A minibinder against a GYD family protein

The surface this binder covers is a mostly helical face of a GYD family protein, where leucines, alanines and other small or nonpolar side chains lie between charged edges. The binder has 88 residues in three helices. Every structure and binding outcome described here is computed, and none is measured.

The target sequence, possibly a single domain of the protein: MPKYVTLMKMTDQGSKDFRNAPERLESGTKLLEKLGGKLIGFYLVMGEYDYVGIGECPSDEVATAFSMAISSAGNVKTTTLKAFSKEEIPGILKMLPKS

The starting binder: SELRRIRIRVRALRLLIPVMERAAAQPTEDSRAIVNFFFGNDNGGSGSDAGSMSEDTVRRLAREIARRFERELRRAEREERRLERAAA

Backbone model:
């Protein structure tokens, strides 16, 4: 199943409501599941971003639907990356021109 | 391409809207959690009420979320048609 990495920065709204972040994660995980996705990992991180989520979605459309829901809720701003495992990399490389 | 991106957005909205409509039709604990994701834990009921919204409140808020995404869908569909005409 395709994997996605979501990089998140808290908005002003999200920062003011920081103590409710665990409940928001639980609610967001349920929404992801209703869309057909699955949360694999979720991390509070240090640096430019505040959180990193790793999920599986059956399609780009499901991942996009979830990203739109996150944006509508207004607590984080997201950047979503479609991810490929190390086992998938050789197949991708075969698509490149020989030169 | 712009056209490929708008088509994915249209399909994404068509997936999201029925989830909210089902939450409104059958307000379960999962439905309450989903509504709270959009409106937060202090949605007018104080801190201890976050997981105990009435069924009528869950229905109303879930329908409002669905209507919000329906408006986005209509805008995305207009943009899709505009891009298809420009490509023809």
């Amino acid at each position: 199943m395709p994997k996605y990495v979501t990089l998140m920065k808290m908005t002003d709204q999200g920062s003011k409501d920081f103590r409710n972040a665990p409940e928001r994660l639980e609610s967001g995980t349920k929404l992801l599941e209703k869309l057909g996705g699955k949360l694999i990992g979720f991390y509070l991180v240090m640096g430019e971003y505040d959180y990193v989520g790793i999920g599986e979605c059956p399609s780009d459309e499901v991942a996009t639907a979830f990203s739109m829901a996150i944006s509508s809720a207004g607590n984080v701003k997201t950047t979503t990356l479609k991810a490929f495992s190390k086992e998938e990399i050789p197949g991708i490389l075969k698509m490149l021109p020989k030169s | 391409s712009e056209l490929r991106r708008i088509r994915i957005r249209v399909r994404a909205l068509r997936l999201l809207i029925p989830v909210m409509e089902r939450a409104a039709a059958q307000p379960t604990e999962d439905s309450r959690a989903i509504v709270n994701f959009f409106f937060g834990n202090d949605n007018g009921g104080s801190g201890s009420d976050a997981g105990s919204m009435s069924e009528d409140t869950v229905r109303r808020l879930a329908r409002e979320i669905a209507r919000r995404f329906e408006r986005e869908l209509r805008r995305a569909e207009r943009e899709e048609r505009r891009l298809e005409r420009a490509a023809a």

The first two binder helices make most of the initial contact. A script chooses the swaps, always in the binder, and each variant is built on the running best and compared with it.

We begin with leucine 15 to glutamate, valine 19 to alanine, asparagine 36 to aspartate and phenylalanine 38 to serine. On the target, the leucine meets Glu61 and Val62, the valine meets Lys34, the asparagine grazes Ser27, and the ring covers Leu31, Ala69, Ser72 and Ala73. If you make these swaps, predicted binding goes down sharply. No reliable complex emerges, plausibly because nonpolar cover is lost and an acid arrives beside target Glu61.

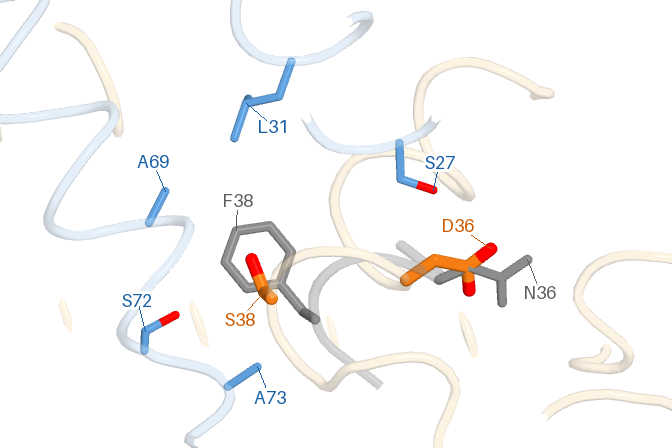
Phenylalanine 38 to serine and asparagine 36 to aspartate near target Ser27, Leu31 and Ala69, with old side chains gray, new ones orange and target residues blue. Only one of the repeated predictions is pictured each time, with dashes for its possible hydrogen bonds; the text goes by what most predictions agree on, which may be fewer bonds.

Next come arginine 11 to tyrosine, alanine 12 to histidine and phenylalanine 37 to threonine. The arginine pairs with target Glu61, the alanine sits against Glu61, Thr64 and Ala65, and the ring spans Ser27, Gly28, Leu31, Ile70 and Ala73. Introduced into the running best, they produce a large predicted loss in binding. The binder's placement becomes uncertain. Histidine may crowd a tight spot, while threonine probably cannot fill the ring's space.

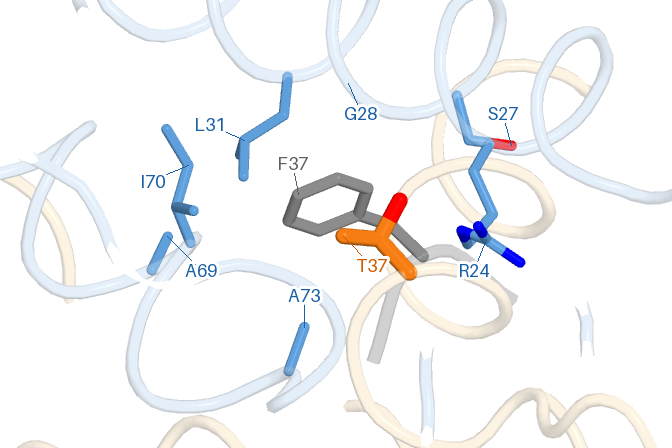
Phenylalanine 37 to threonine, overlaid on the earlier pose, near target Gly28, Leu31 and Ile70.

Valine 19 to isoleucine, isoleucine 34 to lysine and phenylalanine 69 to lysine replace side chains touching, respectively, target Lys34, both Leu31 and Lys34, and Ser72. With these, the binder likely ranks far below the running best. The new isoleucine reaches target Leu31, but position 69 loses contact and the lysine at 34 approaches the target's own Lys34. Trading nonpolar contact for charge repulsion is a likely cost.

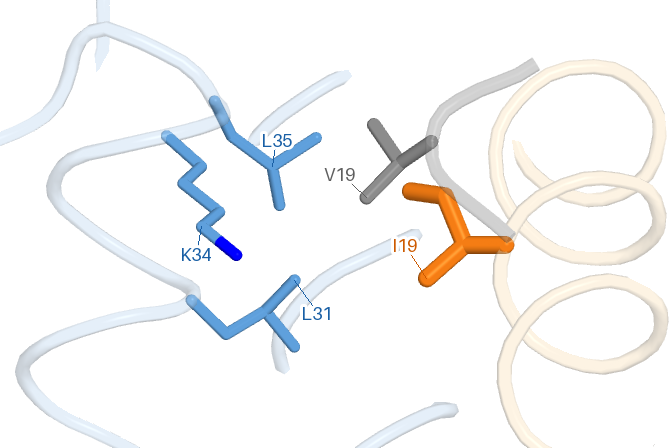
Valine 19 to isoleucine beside target Leu31, Lys34 and Leu35.

Another variant combines isoleucine 8 to valine, leucine 13 to valine, leucine 16 to tyrosine and alanine 33 to lysine. In that order, the originals touch target Glu61 and Thr64; Met68; Leu35, Ala65 and Ala69; and Lys30, with a backbone hydrogen bond to Ser27. Make these swaps and predicted binding falls steeply. There is no dependable model of the complex, though tyrosine may be too bulky for the leucine's place.

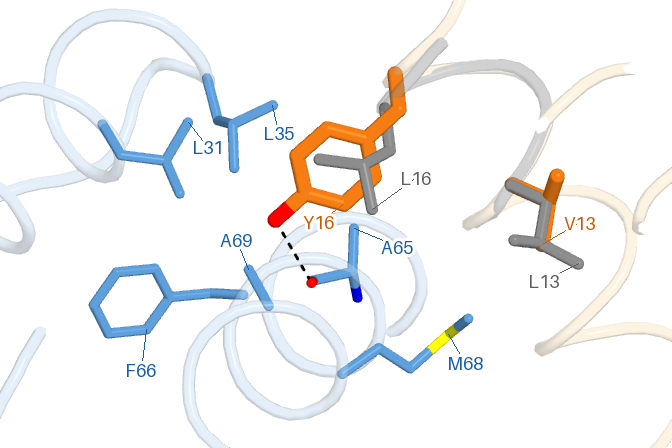
Leucine 16 to tyrosine and leucine 13 to valine near target Leu35, Ala65 and Met68.

Now take leucine 15 to methionine, leucine 16 to isoleucine, aspartate 30 to glycine and phenylalanine 37 to methionine. The aspartate forms salt bridges with target Lys30 and Lys34, and the others occupy the nonpolar sites already described. Together they produce a large loss in computed binding. Binder Met15 keeps the old contacts, but Ile16 holds only target Ala65, position 37 retains only Ser27 and Ile70, and the bridges vanish. The interface seems to thin in several places at once.

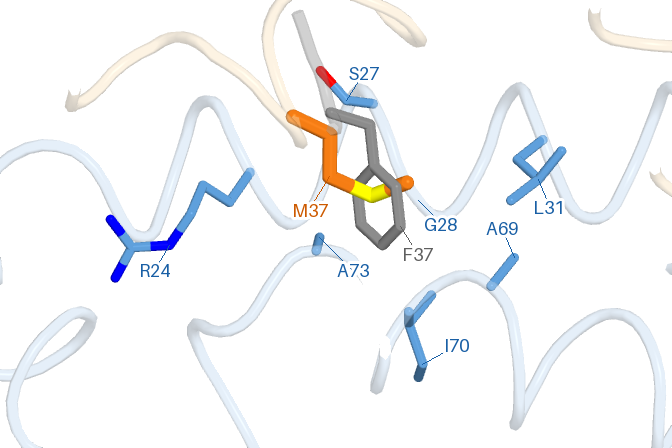
Phenylalanine 37 to methionine among target Ser27, Gly28, Leu31 and Ile70.

Arginine 11 to glycine and arginine 68 to glycine come with serine 46 to alanine and aspartate 49 to threonine. The arginines bond to target Glu61 and Ser72, respectively, while the others have no lasting contact. This binder likely ranks alongside the running best. Both bonds disappear, suggesting that they contribute little, as is common when water competes for exposed polar groups.

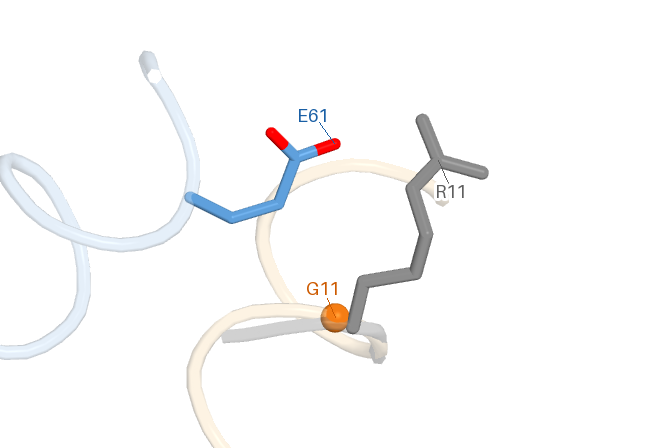
Arginine 11 to glycine opposite target Glu61.

On the second helix we have alanine 33 to glutamine, aspartate 42 to glutamine and glycine 44 to arginine. Only the alanine touches the target, at Ser27 and Lys30. If you make these swaps, predicted binding goes up, and all three are carried forward. Binder Gln33 keeps the backbone bond to target Ser27 and adds a hydrogen bond to Glu26, which may explain the gain. The other two make no steady contact, although replacing glycine could stabilize the helix.

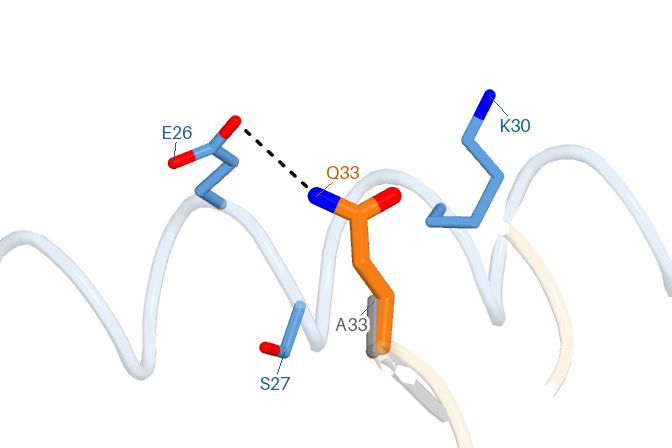
Alanine 33 to glutamine beside target Glu26, Ser27 and Lys30.

The next set is arginine 9 to lysine, alanine 12 to serine, phenylalanine 37 to proline and glutamate 72 to proline. The arginine touches target Met68, the glutamate skims it, the alanine meets Thr64 and Ala65, and the ring fills its site around Gly28. Introduced into the running best, these produce a large predicted loss. The lysine keeps target Met68 and the serine bonds to the backbone of Glu61, but proline 37 reaches only Ser27. Losing the ring probably hurts, and either proline could distort its helix.

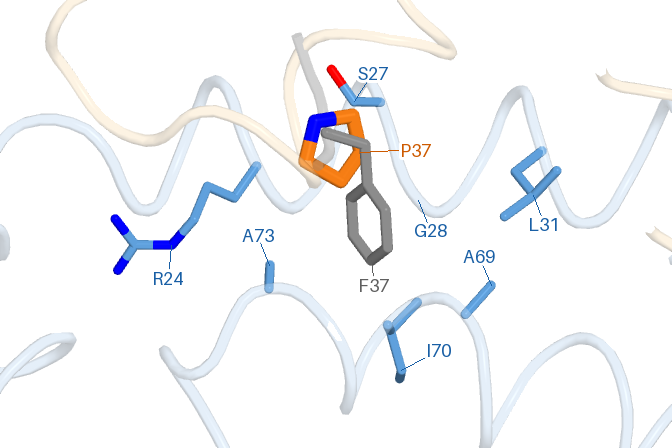
Phenylalanine 37 to proline near target Ser27, Gly28 and Ile70.

Arginine 11 to glycine returns with asparagine 41 to proline, asparagine 43 to isoleucine and isoleucine 65 to leucine. The arginine pairs with target Glu61, and asparagine 41 hydrogen-bonds to Gln13, Asp17 and Asn75; the others make no stable contact. With these, the binder likely ranks above the running best, so all four are kept. The proline rests against target Gln13 and Asp17 without those bonds. Meanwhile binder Gln42 bonds to target Gln13, and binder Arg44 pairs with target Glu23, despite approaching the like-charged Arg24. The helix may be settling differently, but no swap can take the credit alone.

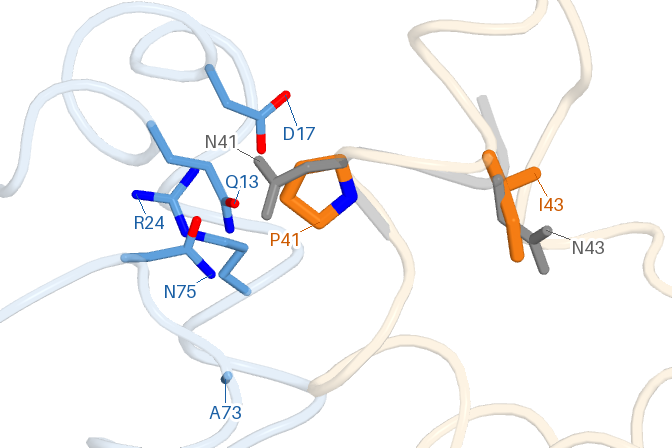
Asparagine 41 to proline and asparagine 43 to isoleucine near target Gln13, Asp17 and Asn75.

On the third helix, arginine 68 to glycine joins glutamate 72 to glutamine and leucine 83 to alanine. The arginine bonds to target Ser72, the glutamate brushes Met68, and the leucine lies clear. Make these swaps and predicted binding stays put. The bond to target Ser72 again looks dispensable, as does the one between binder Gln42 and target Gln13, which also goes.

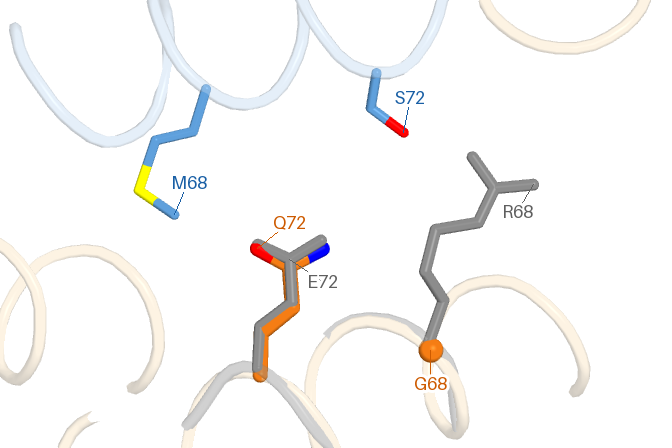
Arginine 68 to glycine and glutamate 72 to glutamine near target Met68 and Ser72.

Consider leucine 13 to methionine, valine 19 to methionine, phenylalanine 38 to glutamine and arginine 68 to serine. These originals respectively touch target Met68, skim Leu31, Lys34 and Leu35, cover the patch around Ala69, and bond to Ser72. The swaps produce a large loss in modelled binding. Both methionines make contact, and the glutamine bonds to target Ser72 and the backbone of Ala69, but it gives up Leu31 and Ala73. Hydrogen bonds seem a poor substitute for the buried ring.

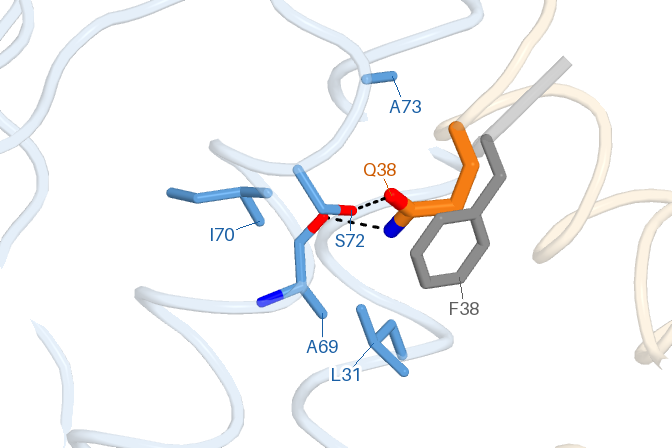
Phenylalanine 38 to glutamine among target Leu31, Ala69, Ser72 and Ala73.

Glutamate 2 to alanine, alanine 62 to asparagine and arginine 75 to alanine all affect residues without steady target contact. This binder likely ranks level with the running best. The replacements also stay off the target, and contacts shift elsewhere with no apparent net cost, including loss of the bridge from binder Asp30 to target Lys30.

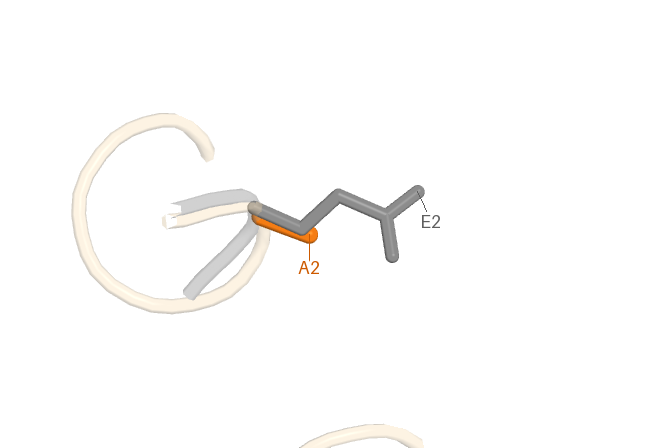
Glutamate 2 to alanine, with no target residue close enough to draw.

Then come arginine 4 to glutamate, valine 19 to alanine, isoleucine 34 to threonine and arginine 44 to glutamate. Arginine 4 pairs with target Asp60, and arginine 44 with Asp17 and Glu23 while touching Asn20; the valine and isoleucine lie by Leu31. If you make these swaps, predicted binding drops a long way. The complex cannot be modelled convincingly. Both charge reversals would set acid against acid, and the smaller side chains probably uncover target Leu31.

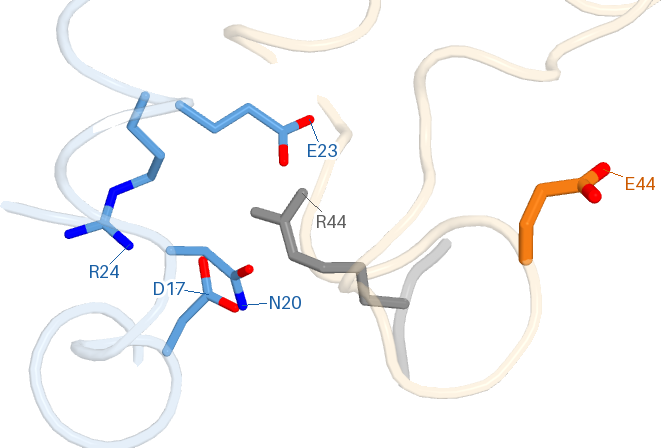
Arginine 44 to glutamate, overlaid on the earlier pose, near target Asp17, Asn20, Glu23 and Arg24.

Leucine 13 to tyrosine, leucine 16 to methionine and arginine 44 to lysine alter residues facing, in turn, target Met68, Leu35 and Ala65, and the acids Asp17 and Glu23. Introduced into the running best, they produce a large predicted loss. The tyrosine and methionine keep the old partners, and the lysine holds target Glu23 and bonds to Asn20 but misses Asp17. A few neighboring contacts also slip, yet the changes do not readily explain so large a drop.

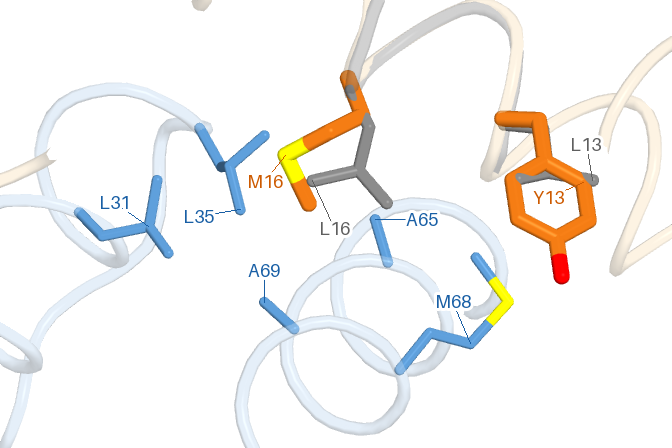
Leucine 16 to methionine and leucine 13 to tyrosine near target Leu35, Ala65 and Met68.

Next are isoleucine 8 to glutamine, leucine 16 to tyrosine, aspartate 30 to proline and proline 41 to tyrosine. On the target, the originals contact Asp60, Glu61 and Thr64; Leu35 and Ala65; Lys30 and Lys34; and Gln13 and Asp17. With these swaps, the binder likely ranks far below the running best. No trustworthy arrangement is found. The tyrosines may crowd their sites, and proline cannot supply the aspartate's charge.

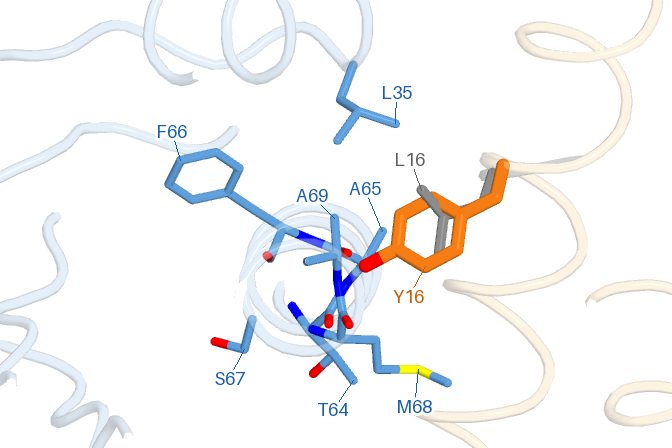
Leucine 16 to tyrosine, overlaid on the earlier pose, near target Leu35, Ala65 and Ala69.

Isoleucine 8 to arginine and proline 41 to serine revisit the sites by target Thr64 and Gln13, together with isoleucine 34 to glutamine and phenylalanine 38 to tryptophan, where both originals touch target Leu31. Make these swaps and predicted binding goes down heavily. The docking is again uncertain, perhaps because polar groups replace nonpolar contacts while a larger ring needs more room.

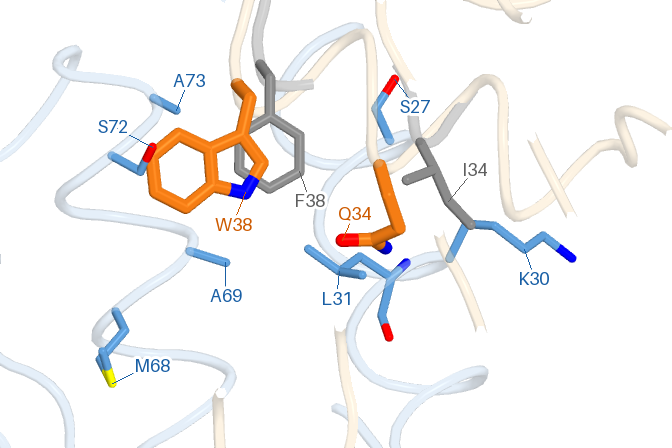
Phenylalanine 38 to tryptophan and isoleucine 34 to glutamine, overlaid on the earlier pose, near target Leu31, Ala69 and Ser72.

Another variant has arginine 9 to lysine, glycine 11 to tyrosine, phenylalanine 37 to tyrosine and phenylalanine 38 to tryptophan. The arginine touches target Met68, the glycine hardly reaches Glu61, and both rings cover Leu31, Ala69 and Ala73. These produce a large loss in predicted binding. All four replacements make contact. Tyrosine 37 bonds to the backbone of target Ile70 but leaves Leu31 and Ala69, and the tryptophan bonds to Ser72. The larger rings may fit less well, though the contacts alone do not account for the loss.

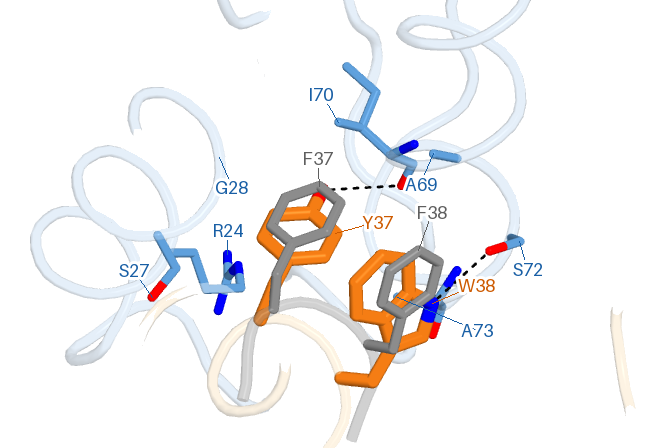
Phenylalanine 37 to tyrosine and phenylalanine 38 to tryptophan near target Gly28, Ile70, Ser72 and Ala73.

Glutamine 33 to methionine and arginine 44 to alanine arrive with serine 48 to leucine and glutamate 70 to arginine. The glutamine bonds to target Glu26 and Ser27, the arginine pairs with Asp17 and Glu23, and the others lack steady contacts. This binder likely ranks below the running best. The methionine lies against target Glu26, Ser27 and Lys30, keeping only the backbone bond, and the alanine loses the salt bridges. Weaker pairing with this acidic edge is the probable cause.

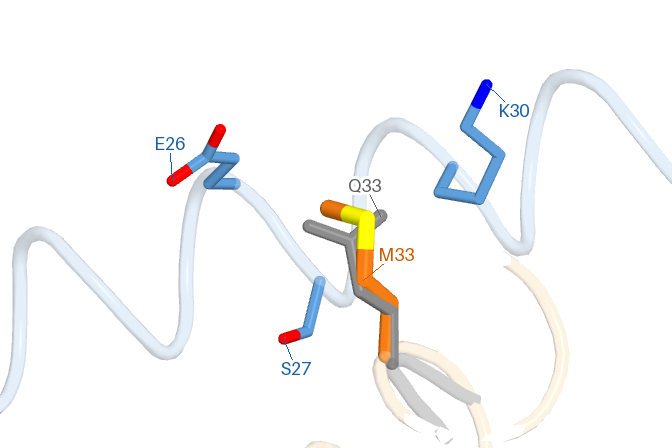
Glutamine 33 to methionine beside target Glu26, Ser27 and Lys30.

Now combine isoleucine 8 to asparagine, phenylalanine 37 to tyrosine, proline 41 to serine and arginine 44 to histidine. The originals sit by target Thr64, Gly28, Gln13 and Glu23, respectively. If you make these swaps, predicted binding goes down markedly. The tyrosine keeps most of the ring's contacts and the serine bonds to target Asp17 and Asn75, but the asparagine makes only glancing contact and the histidine none that lasts. Loosening at both ends of the interface may outweigh the new bonds.

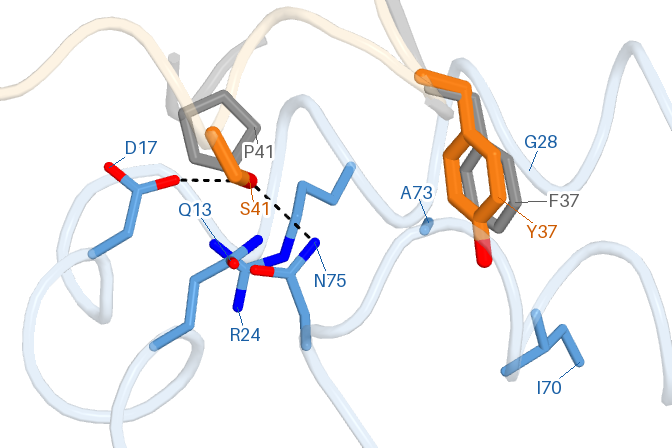
Phenylalanine 37 to tyrosine and proline 41 to serine near target Gln13, Asp17, Ile70 and Asn75.

The best design overall differs from the start by Gly11, Gln33, Pro41, Gln42, Ile43, Arg44 and Leu65. It is predicted to bind better than the start, with a confidently modelled interface.

Its sequence: SELRRIRIRVGALRLLIPVMERAAAQPTEDSRQIVNFFFGPQIRGSGSDAGSMSEDTVRRLARELARRFERELRRAEREERRLERAAA

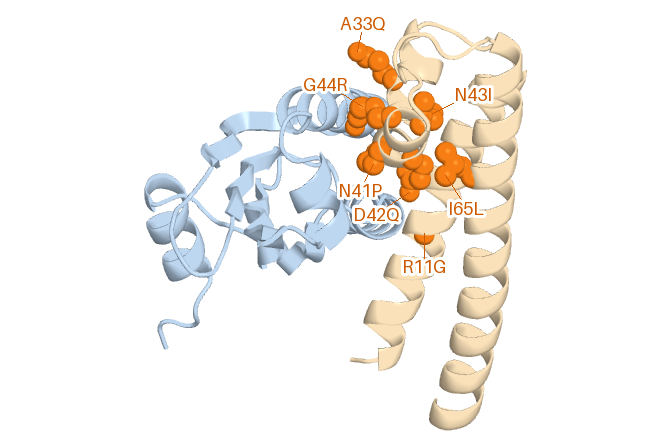
The whole final complex, with the target pale blue, the binder pale orange and side chains that differ from the start as orange spheres.

Because the swaps always come in groups, what this target wants at any one position remains an inference. The predictions favor a nonpolar center, with binder Phe37 and Phe38 covering target Gly28, Leu31, Ala69, Ile70 and Ala73. Around them they favor binder Ile34 against target Leu31, Leu16 against Leu35 and Ala65, Ile8 against Thr64, and a small alanine at 12, with leucines at 13 and 15 meeting target Met68 and Val62. Every variant altering these positions fares much worse in the models, even with similar side chains.

At the edges, the predictions favor complementary polar groups: binder Gln33 toward target Glu26, Arg44 toward Asp17 and Glu23, and, more tentatively, Arg4 toward Asp60 and Asp30 toward Lys34. A compact proline at binder position 41 appears to suit target Gln13 and Asp17, while the arginines at binder positions 11 and 68 seem expendable. The things to avoid, on these predictions, are resizing the central rings, exchanging nonpolar contact for hydrogen bonds, adding bulk at binder positions 12 or 16, and facing the target's charged edges with like charges.